# Minibinder variants against bacterial serine acetyltransferase

Target, serine acetyltransferase: MRYKKDIQRYKEYSKSSALLLVLTQQGLWALFVYRFFNAIYRSTMPKIVKAPLLVVGVFFQKWIEVITGITLPYAATIGEGLYIGHYSGIIISPETVIGKHCNISQGVTIGVSGRGAHRGVPTIGNRVYMAAGAVIAGGINVGDGAVIGANSLVITDVKEGTTVLGVPAKMVSAKDSKDYI

Starting binder: HHGLVAFLSEKAQKKIKKELTKIAIKGFKIAMKILKRDLAKLKRKLKRLEANPGAKGGKAKIAKTKQKIKDQKELMKDFPVFFAVVLIFIRIIF

Folding the sequences together gives this model.
Amino acid sequence: MRYKKDIQRYKEYSKSSALLLVLTQQGLWALFVYRFFNAIYRSTMPKIVKAPLLVVGVFFQKWIEVITGITLPYAATIGEGLYIGHYSGIIISPETVIGKHCNISQGVTIGVSGRGAHRGVPTIGNRVYMAAGAVIAGGINVGDGAVIGANSLVITDVKEGTTVLGVPAKMVSAKDSKDYI
Amino acid sequence: HHGLVAFLSEKAQKKIKKELTKIAIKGFKIAMKILKRDLAKLKRKLKRLEANPGAKGGKAKIAKTKQKIKDQKELMKDFPVFFAVVLIFIRIIF
């Protein structure tokens, strides 16, 4: 079901059939592997069964990384309807939380920042647009409907419904993601 | 080239393909049995919770268990598709 919502996002941008999209879109290849092994990770199966399946999952994740340049660890929490606009150079840390109906472009990094007690991983809301080459790091919150500008370094909280840009990223507009997603 | 392991002898490639296919089939059968058992357990849990809805937190537990059943059914639908992908992957690599 969640993967069907991902496919639906791709259909919003293309006239192609769902089958053709699944066969040709590298983002959907990475999402299938992620969704499948995330479902196993979250399932109620006993650990003795789950652990070997997740080892297989690590293998397939590595293969999909080599083929697509997209790192979506099965332990990440990603809401339904993720759109990966282009592939390659996408790195998501395992503790990342991403809401529903988000867009990620090529070269986006969502990563850990800090050490020990100050270690943090981003929590990203719903309907967030992450433009090419953005870096989002640390225990920060990116509010619903935010727009993260291309090549921006986001290391502080982002207010919902705003656009941030730069290194370090700062608010440049109160315009939300509506026209981008 | 016939696969990503072309540096191995043809005899070794054929043997590896055969053994990986055996492991994949066996693993798929076991996983499907366990997924079916897990779903049955969740359905029994839901019946018990619905028989005693007035218990503390019972409404929330019912909703949570219904979501787990939905997630389990979706996983069981996806498993044969993933298994087909595994078989294709073995054929392409070896």

Nothing was measured in the lab, so every structure and every effect described here is a computed prediction.

## Binder helix 2 at the target's N-terminus and T44 loop

The first design carried E74->M in binder helix 2, where the glutamate had hydrogen bonded to the backbone of target M1 and R2 and rested against M1. It ranked worse than the starting binder, which remained the baseline. The mutant could not be placed reliably on the target. Methionine cannot reproduce a carboxylate's hydrogen bonds, so the loss of that polar attachment was a likely cause.

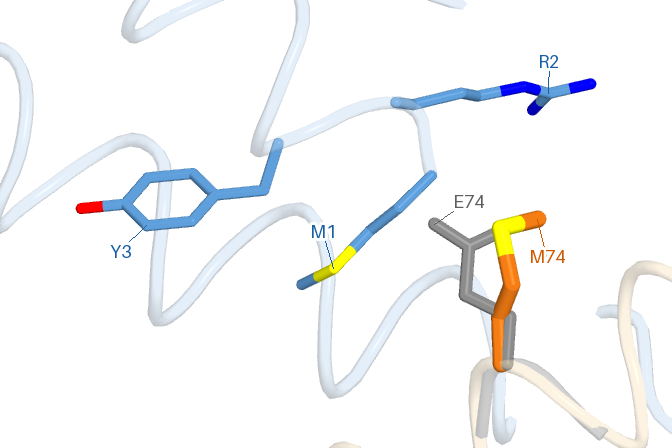
E74->M beside target M1, R2 and Y3, with the old side chain in gray, the new one in orange and target residues in blue. Here and below, any dashes link polar atoms that lie close in one sampled model; the discussion ignores those that don't recur across predictions.

K68->D changed a helix 2 lysine that only grazed target T44. The calculation favored this design, and it became the baseline. D68 settled against T44, while binder I34 lost its packing with target M45 and binder D38 lost its hydrogen bond to the M45 backbone. The short aspartate may have fitted beside the small, polar threonine more easily than a long lysine, although the charge reversal could also have mattered.

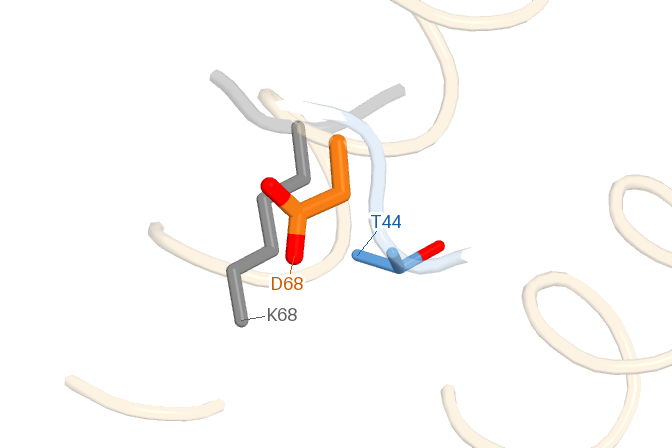
K68->D next to target T44.

## The target's F36 patch and neighboring loop

F79->I replaced a helix 2 phenylalanine that lay against target F36. The design came out far behind in the prediction and was dropped. No dependable arrangement of the complex emerged. Isoleucine is also hydrophobic, but it branches close to the backbone, and that shape may have fitted poorly where a flat ring had met another ring.

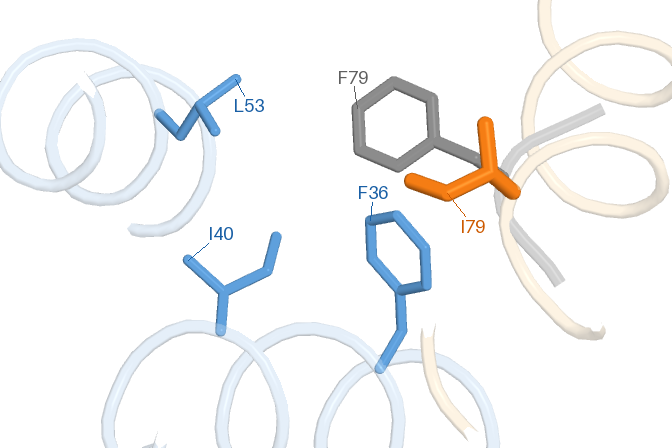
F79->I with target F36, I40 and L53.

F79->A cut the same ring, the partner of target F36, down to a methyl group. This design ranked worse, leaving the baseline unchanged. A79 still reached F36, though presumably with less surface buried. Because alanine cost less than the larger isoleucine, shape appeared to matter here as well as size.

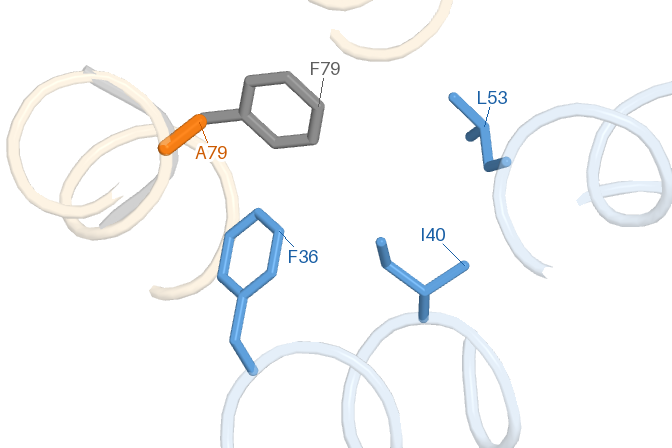
F79->A with target F36, I40 and L53.

In Q72->T, the residue replaced was a helix 2 glutamine in faint contact with target S43 and M45. The design came out ahead, and T72 joined D68 in the baseline. The threonine itself only brushed target T44, but binder I34 regained its packing against target M45. The benefit may therefore have been indirect, with a shorter side chain letting the target loop sit more comfortably against the binder.

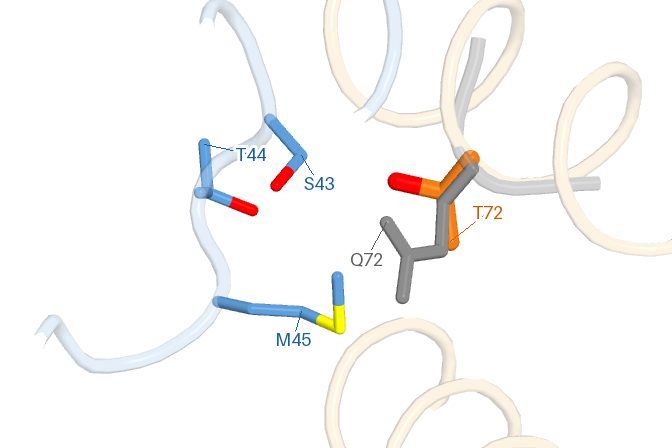
Q72->T beside target S43, T44 and M45.

## Both binder helices along the target's hydrophobic face

I34->L + F82->L altered both helices. Binder I34, in helix 1, had touched target M45 and V49, and binder F82, in helix 2, had nestled among target F32, F36, F37 and F60. The pair was strongly disfavored by the calculation and was not kept. The modelled complex was too uncertain to read contacts from. Removing a ring from an aromatic cluster was a plausible cause, but this design could not separate the two mutations.

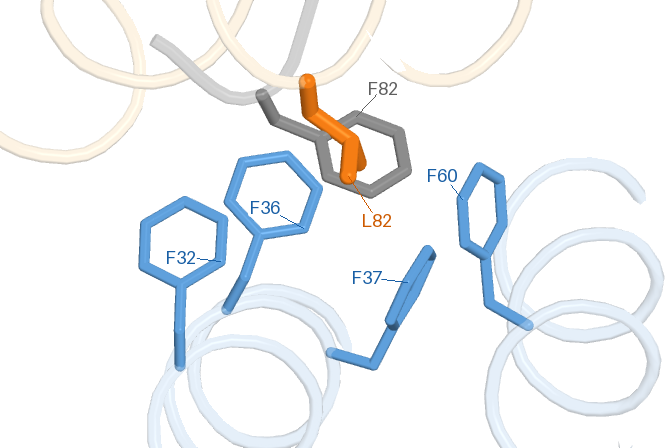
F82->L among target F32, F36, F37 and F60.

F79->H returned to binder position 79, where the baseline's phenylalanine now contacted target L53 as well as F36. It ranked far worse, and F79 stayed. The prediction found no convincing placement for the binder. Histidine keeps a flat ring, but its nitrogens need hydrogen-bond partners, which these nonpolar target side chains could not supply. That mismatch may explain why it did worse than alanine had.

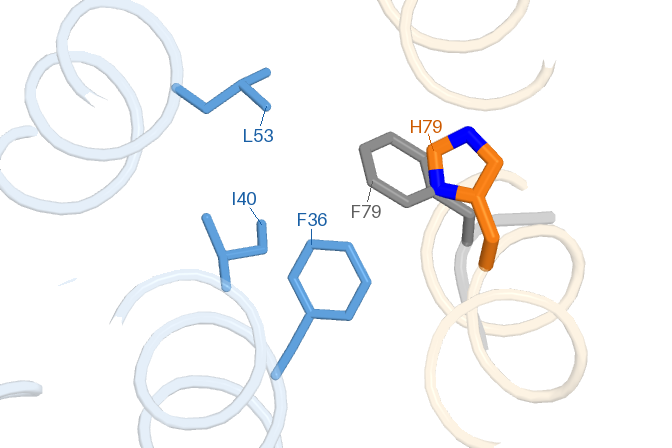
F79->H with target F36, I40 and L53.

The next design was L4->K + F79->W. L4, in a binder loop, had leaned on target W63, and binder F79 on target F36 and L53. The combination came out behind the baseline and was set aside. K4 made no lasting contact, whereas W79 kept F36 and L53 and also reached target I40. Either the lost leucine contact or the bulk of tryptophan could have been responsible, so the effect of W79 alone remained unknown.

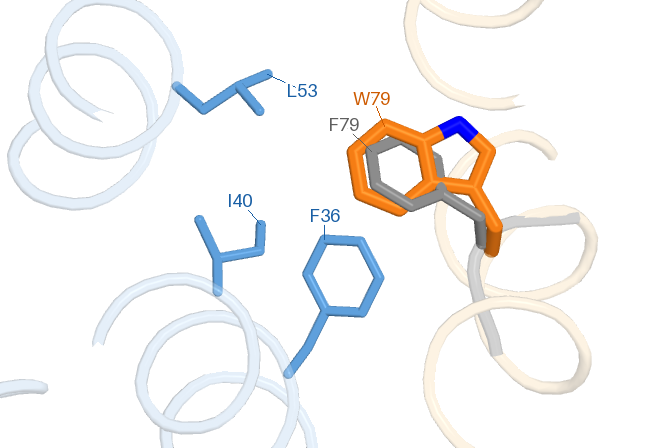
F79->W with target F36, I40 and L53.

D38->L + F89->H changed two widely separated sites. Binder D38, in helix 1, had hydrogen bonded to target T44 and lain against M45, while binder F89, in helix 2, had met target F59, F60 and W63. This design ranked far worse, and neither mutation was carried forward. It gave no trustworthy model of the complex. Leucine cannot make the side-chain hydrogen bond, and histidine brought polarity to an aromatic surface, so either or both may have done the damage.

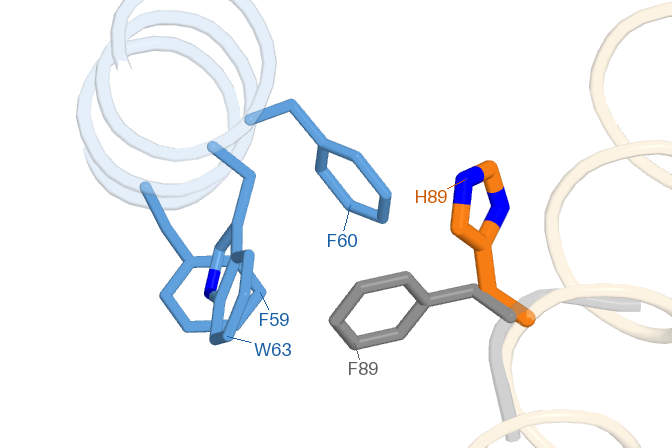
F89->H, laid onto the earlier design's pose, with target F59, F60 and W63.

## Binder helix 1

A31->S added a hydroxyl to a helix 1 alanine that had no consistent contact with the target. The ranking was essentially unchanged, and the baseline kept A31. S31 came just within reach of target L53, while binder D38 lost its packing with target M45 and binder E74 lost its hydrogen bond to the backbone of target M1. The level result suggested that neither of those particular contacts was decisive.

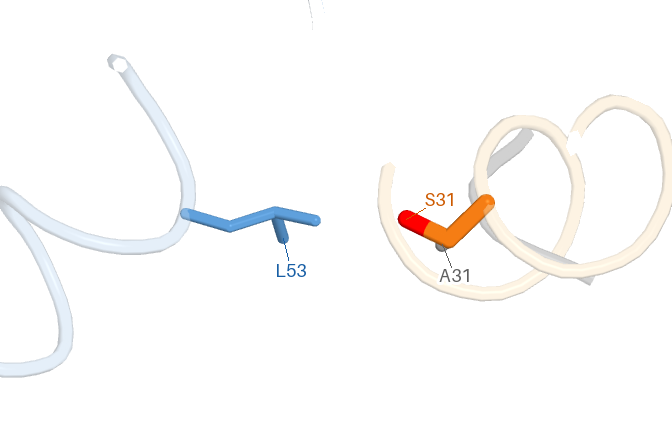
A31->S near target L53.

I34->V + K41->R paired two conservative mutations in helix 1. Binder I34 had been seated against target M45 and V49, and binder K41 had no regular partner on the target. The design ranked better, and both mutations entered the baseline. V34 kept M45 and V49, R41 lightly touched target T44, and binder D38 no longer packed with M45. A smaller branched side chain seemed sufficient at position 34, but these modest shifts did not explain the gain or show which mutation produced it.

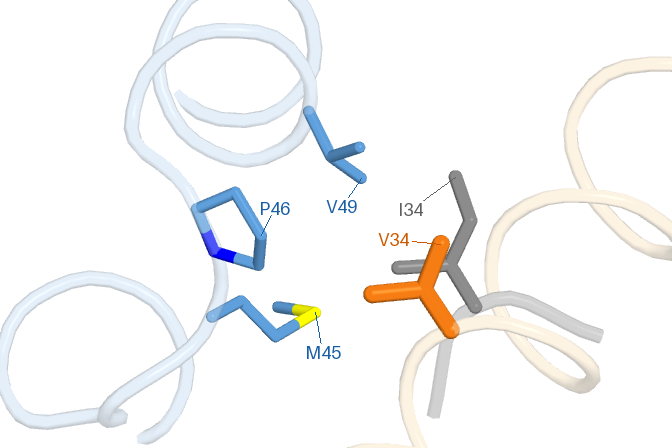
I34->V with target M45, P46 and V49.

F28->H exchanged a helix 1 phenylalanine that did not steadily engage the target. The design came out about level with the baseline and was not adopted. H28 also stayed clear of the target, and elsewhere binder L4 lost contact with target W63. The same substitution had been very costly at binder position 79, and it was probably tolerated here because position 28 lay outside the interface.

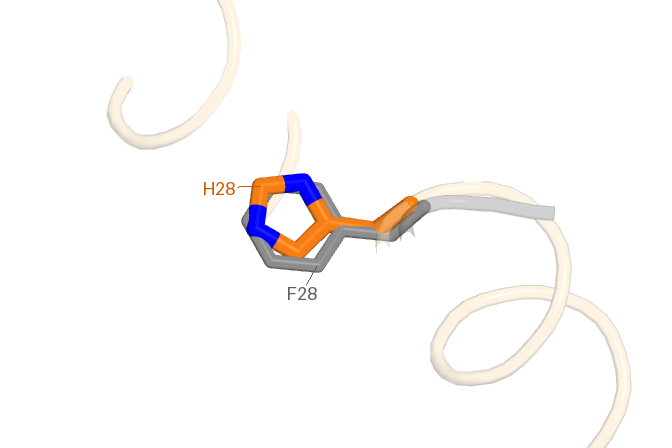
F28->H, with no target residue close enough to be drawn.

## Binder helix 2 at the aromatic residues around target F60

F82->L, this time alone, replaced the binder ring surrounded by target F32, F36, F37 and F60. The calculation strongly disfavored it, so F82 was retained. L82 held on to F36 and F37 but no longer reached F32 or F60, and binder F89 also lost its contact with F60. Leucine apparently lacked the reach and flat surface needed to span the cluster. This mutation could thus have accounted for the earlier result with I34->L, although that partner was never tested alone.

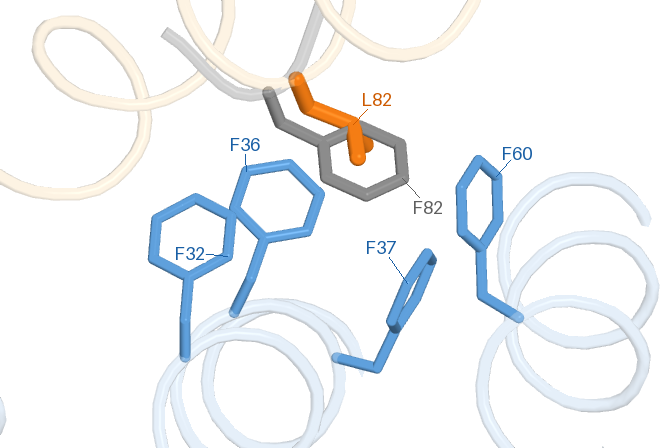
F82->L with target F32, F36, F37 and F60.

F89->L + I90->L changed neighbors near the end of binder helix 2. F89 had rested on target F60 and W63, while I90 had no persistent target contact. The pair came out ahead in the prediction and became the baseline. L89 only skimmed F60, and L90 remained off the target. Binder L4, D78 and V86 also lost their packing with target W63, F36 and F60, respectively.

The contacts did not explain the improvement. Leucine generally suits a helix better than phenylalanine or isoleucine does, which might have helped, but neither mutation could be credited separately. The result did indicate that position 89 could do without an aromatic ring.

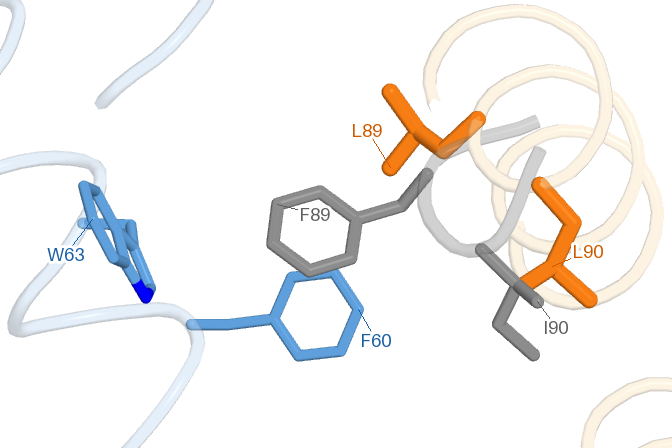
F89->L + I90->L with target F60 and W63.

## The binder's outer surface and the polar rim

A12->E + F28->H placed more polar side chains at two helix 1 positions, neither of which had a stable contact with the target. The calculation showed no clear preference, and the baseline stood. E12 and H28 found no steady target partners either, which was probably why the added charge and polarity made so little difference.

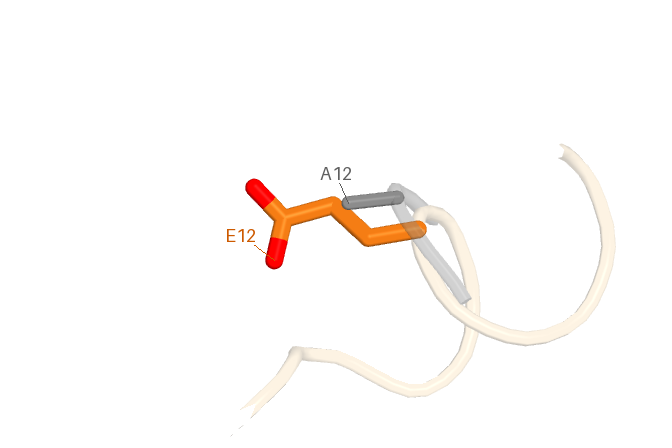
A12->E, with no target residue near enough to be shown.

L42->K + E74->R introduced a positive side chain into each binder helix. In the baseline, L42 had only slight contact with target T44, and E74 with target M1. The design fell far behind in the prediction and was discarded. K42 formed a hydrogen bond to T44, but R74 sat close to the like charge of target R2. Binder D71 lost its salt bridge with target R42, and binder D38 and L75 lost their packing with target T44 and F36, respectively.

Repulsion between the arginines was a plausible cause, and a preference for an acid at position 74 would also fit the E74->M result. A cost from K42 could not be excluded.

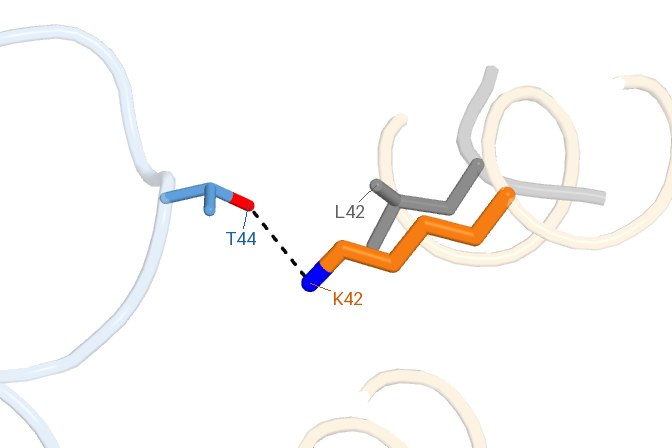
L42->K beside target T44.

## What this target wants from a binder

The best design overall was the baseline established by F89->L + I90->L. It carried I34->V + K41->R + K68->D + Q72->T + F89->L + I90->L, ranked far better than the starting binder, and had a confidently predicted interface.

Final binder: HHGLVAFLSEKAQKKIKKELTKIAIKGFKIAMKVLKRDLARLKRKLKRLEANPGAKGGKAKIAKTKQDIKDTKELMKDFPVFFAVVLILLRIIF

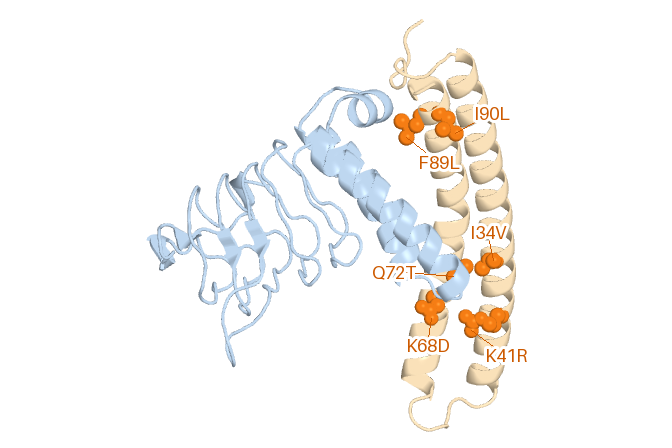
The whole final complex, with the target in pale blue, the binder in pale orange and the side chains that differ from the start as orange spheres.

The predictions favored a hydrophobic core built on two phenylalanines in binder helix 2. F82 spanned target F32, F36, F37 and F60, and F79 met target F36 and L53. Around them, binder L75 covered target F36, A39 and I40, and binder V81 and V85 lay against target F32. From helix 1, binder V34 and L35 contacted target M45, with V34 also reaching target V49. Of these supporting positions, only 34 was varied.

At the rim, the predictions favored short polar or acidic side chains. Binder D68 and T72, both near the target's T44 loop, each improved the ranking as a single mutation. The best design also kept binder D38 hydrogen bonded to target T44, binder D71 paired with target R42, and binder E74 near the target's N-terminus. Leucines at binder positions 89 and 90 were favored as a pair, and positions 12, 28 and 31 accepted the polar residues tried.

The calculation argued most directly against trading binder F82 for leucine, F79 for a small, branched or polar residue, or E74 for methionine. On the less certain evidence of paired mutations, it also disfavored positive charge facing target R2, loss of the hydrogen-bonding group at binder position 38, and histidine at binder position 89. Extra contacts did not reliably mean better predicted binding, which appeared to depend more on well-fitted rings in the core and compatible polar groups around it.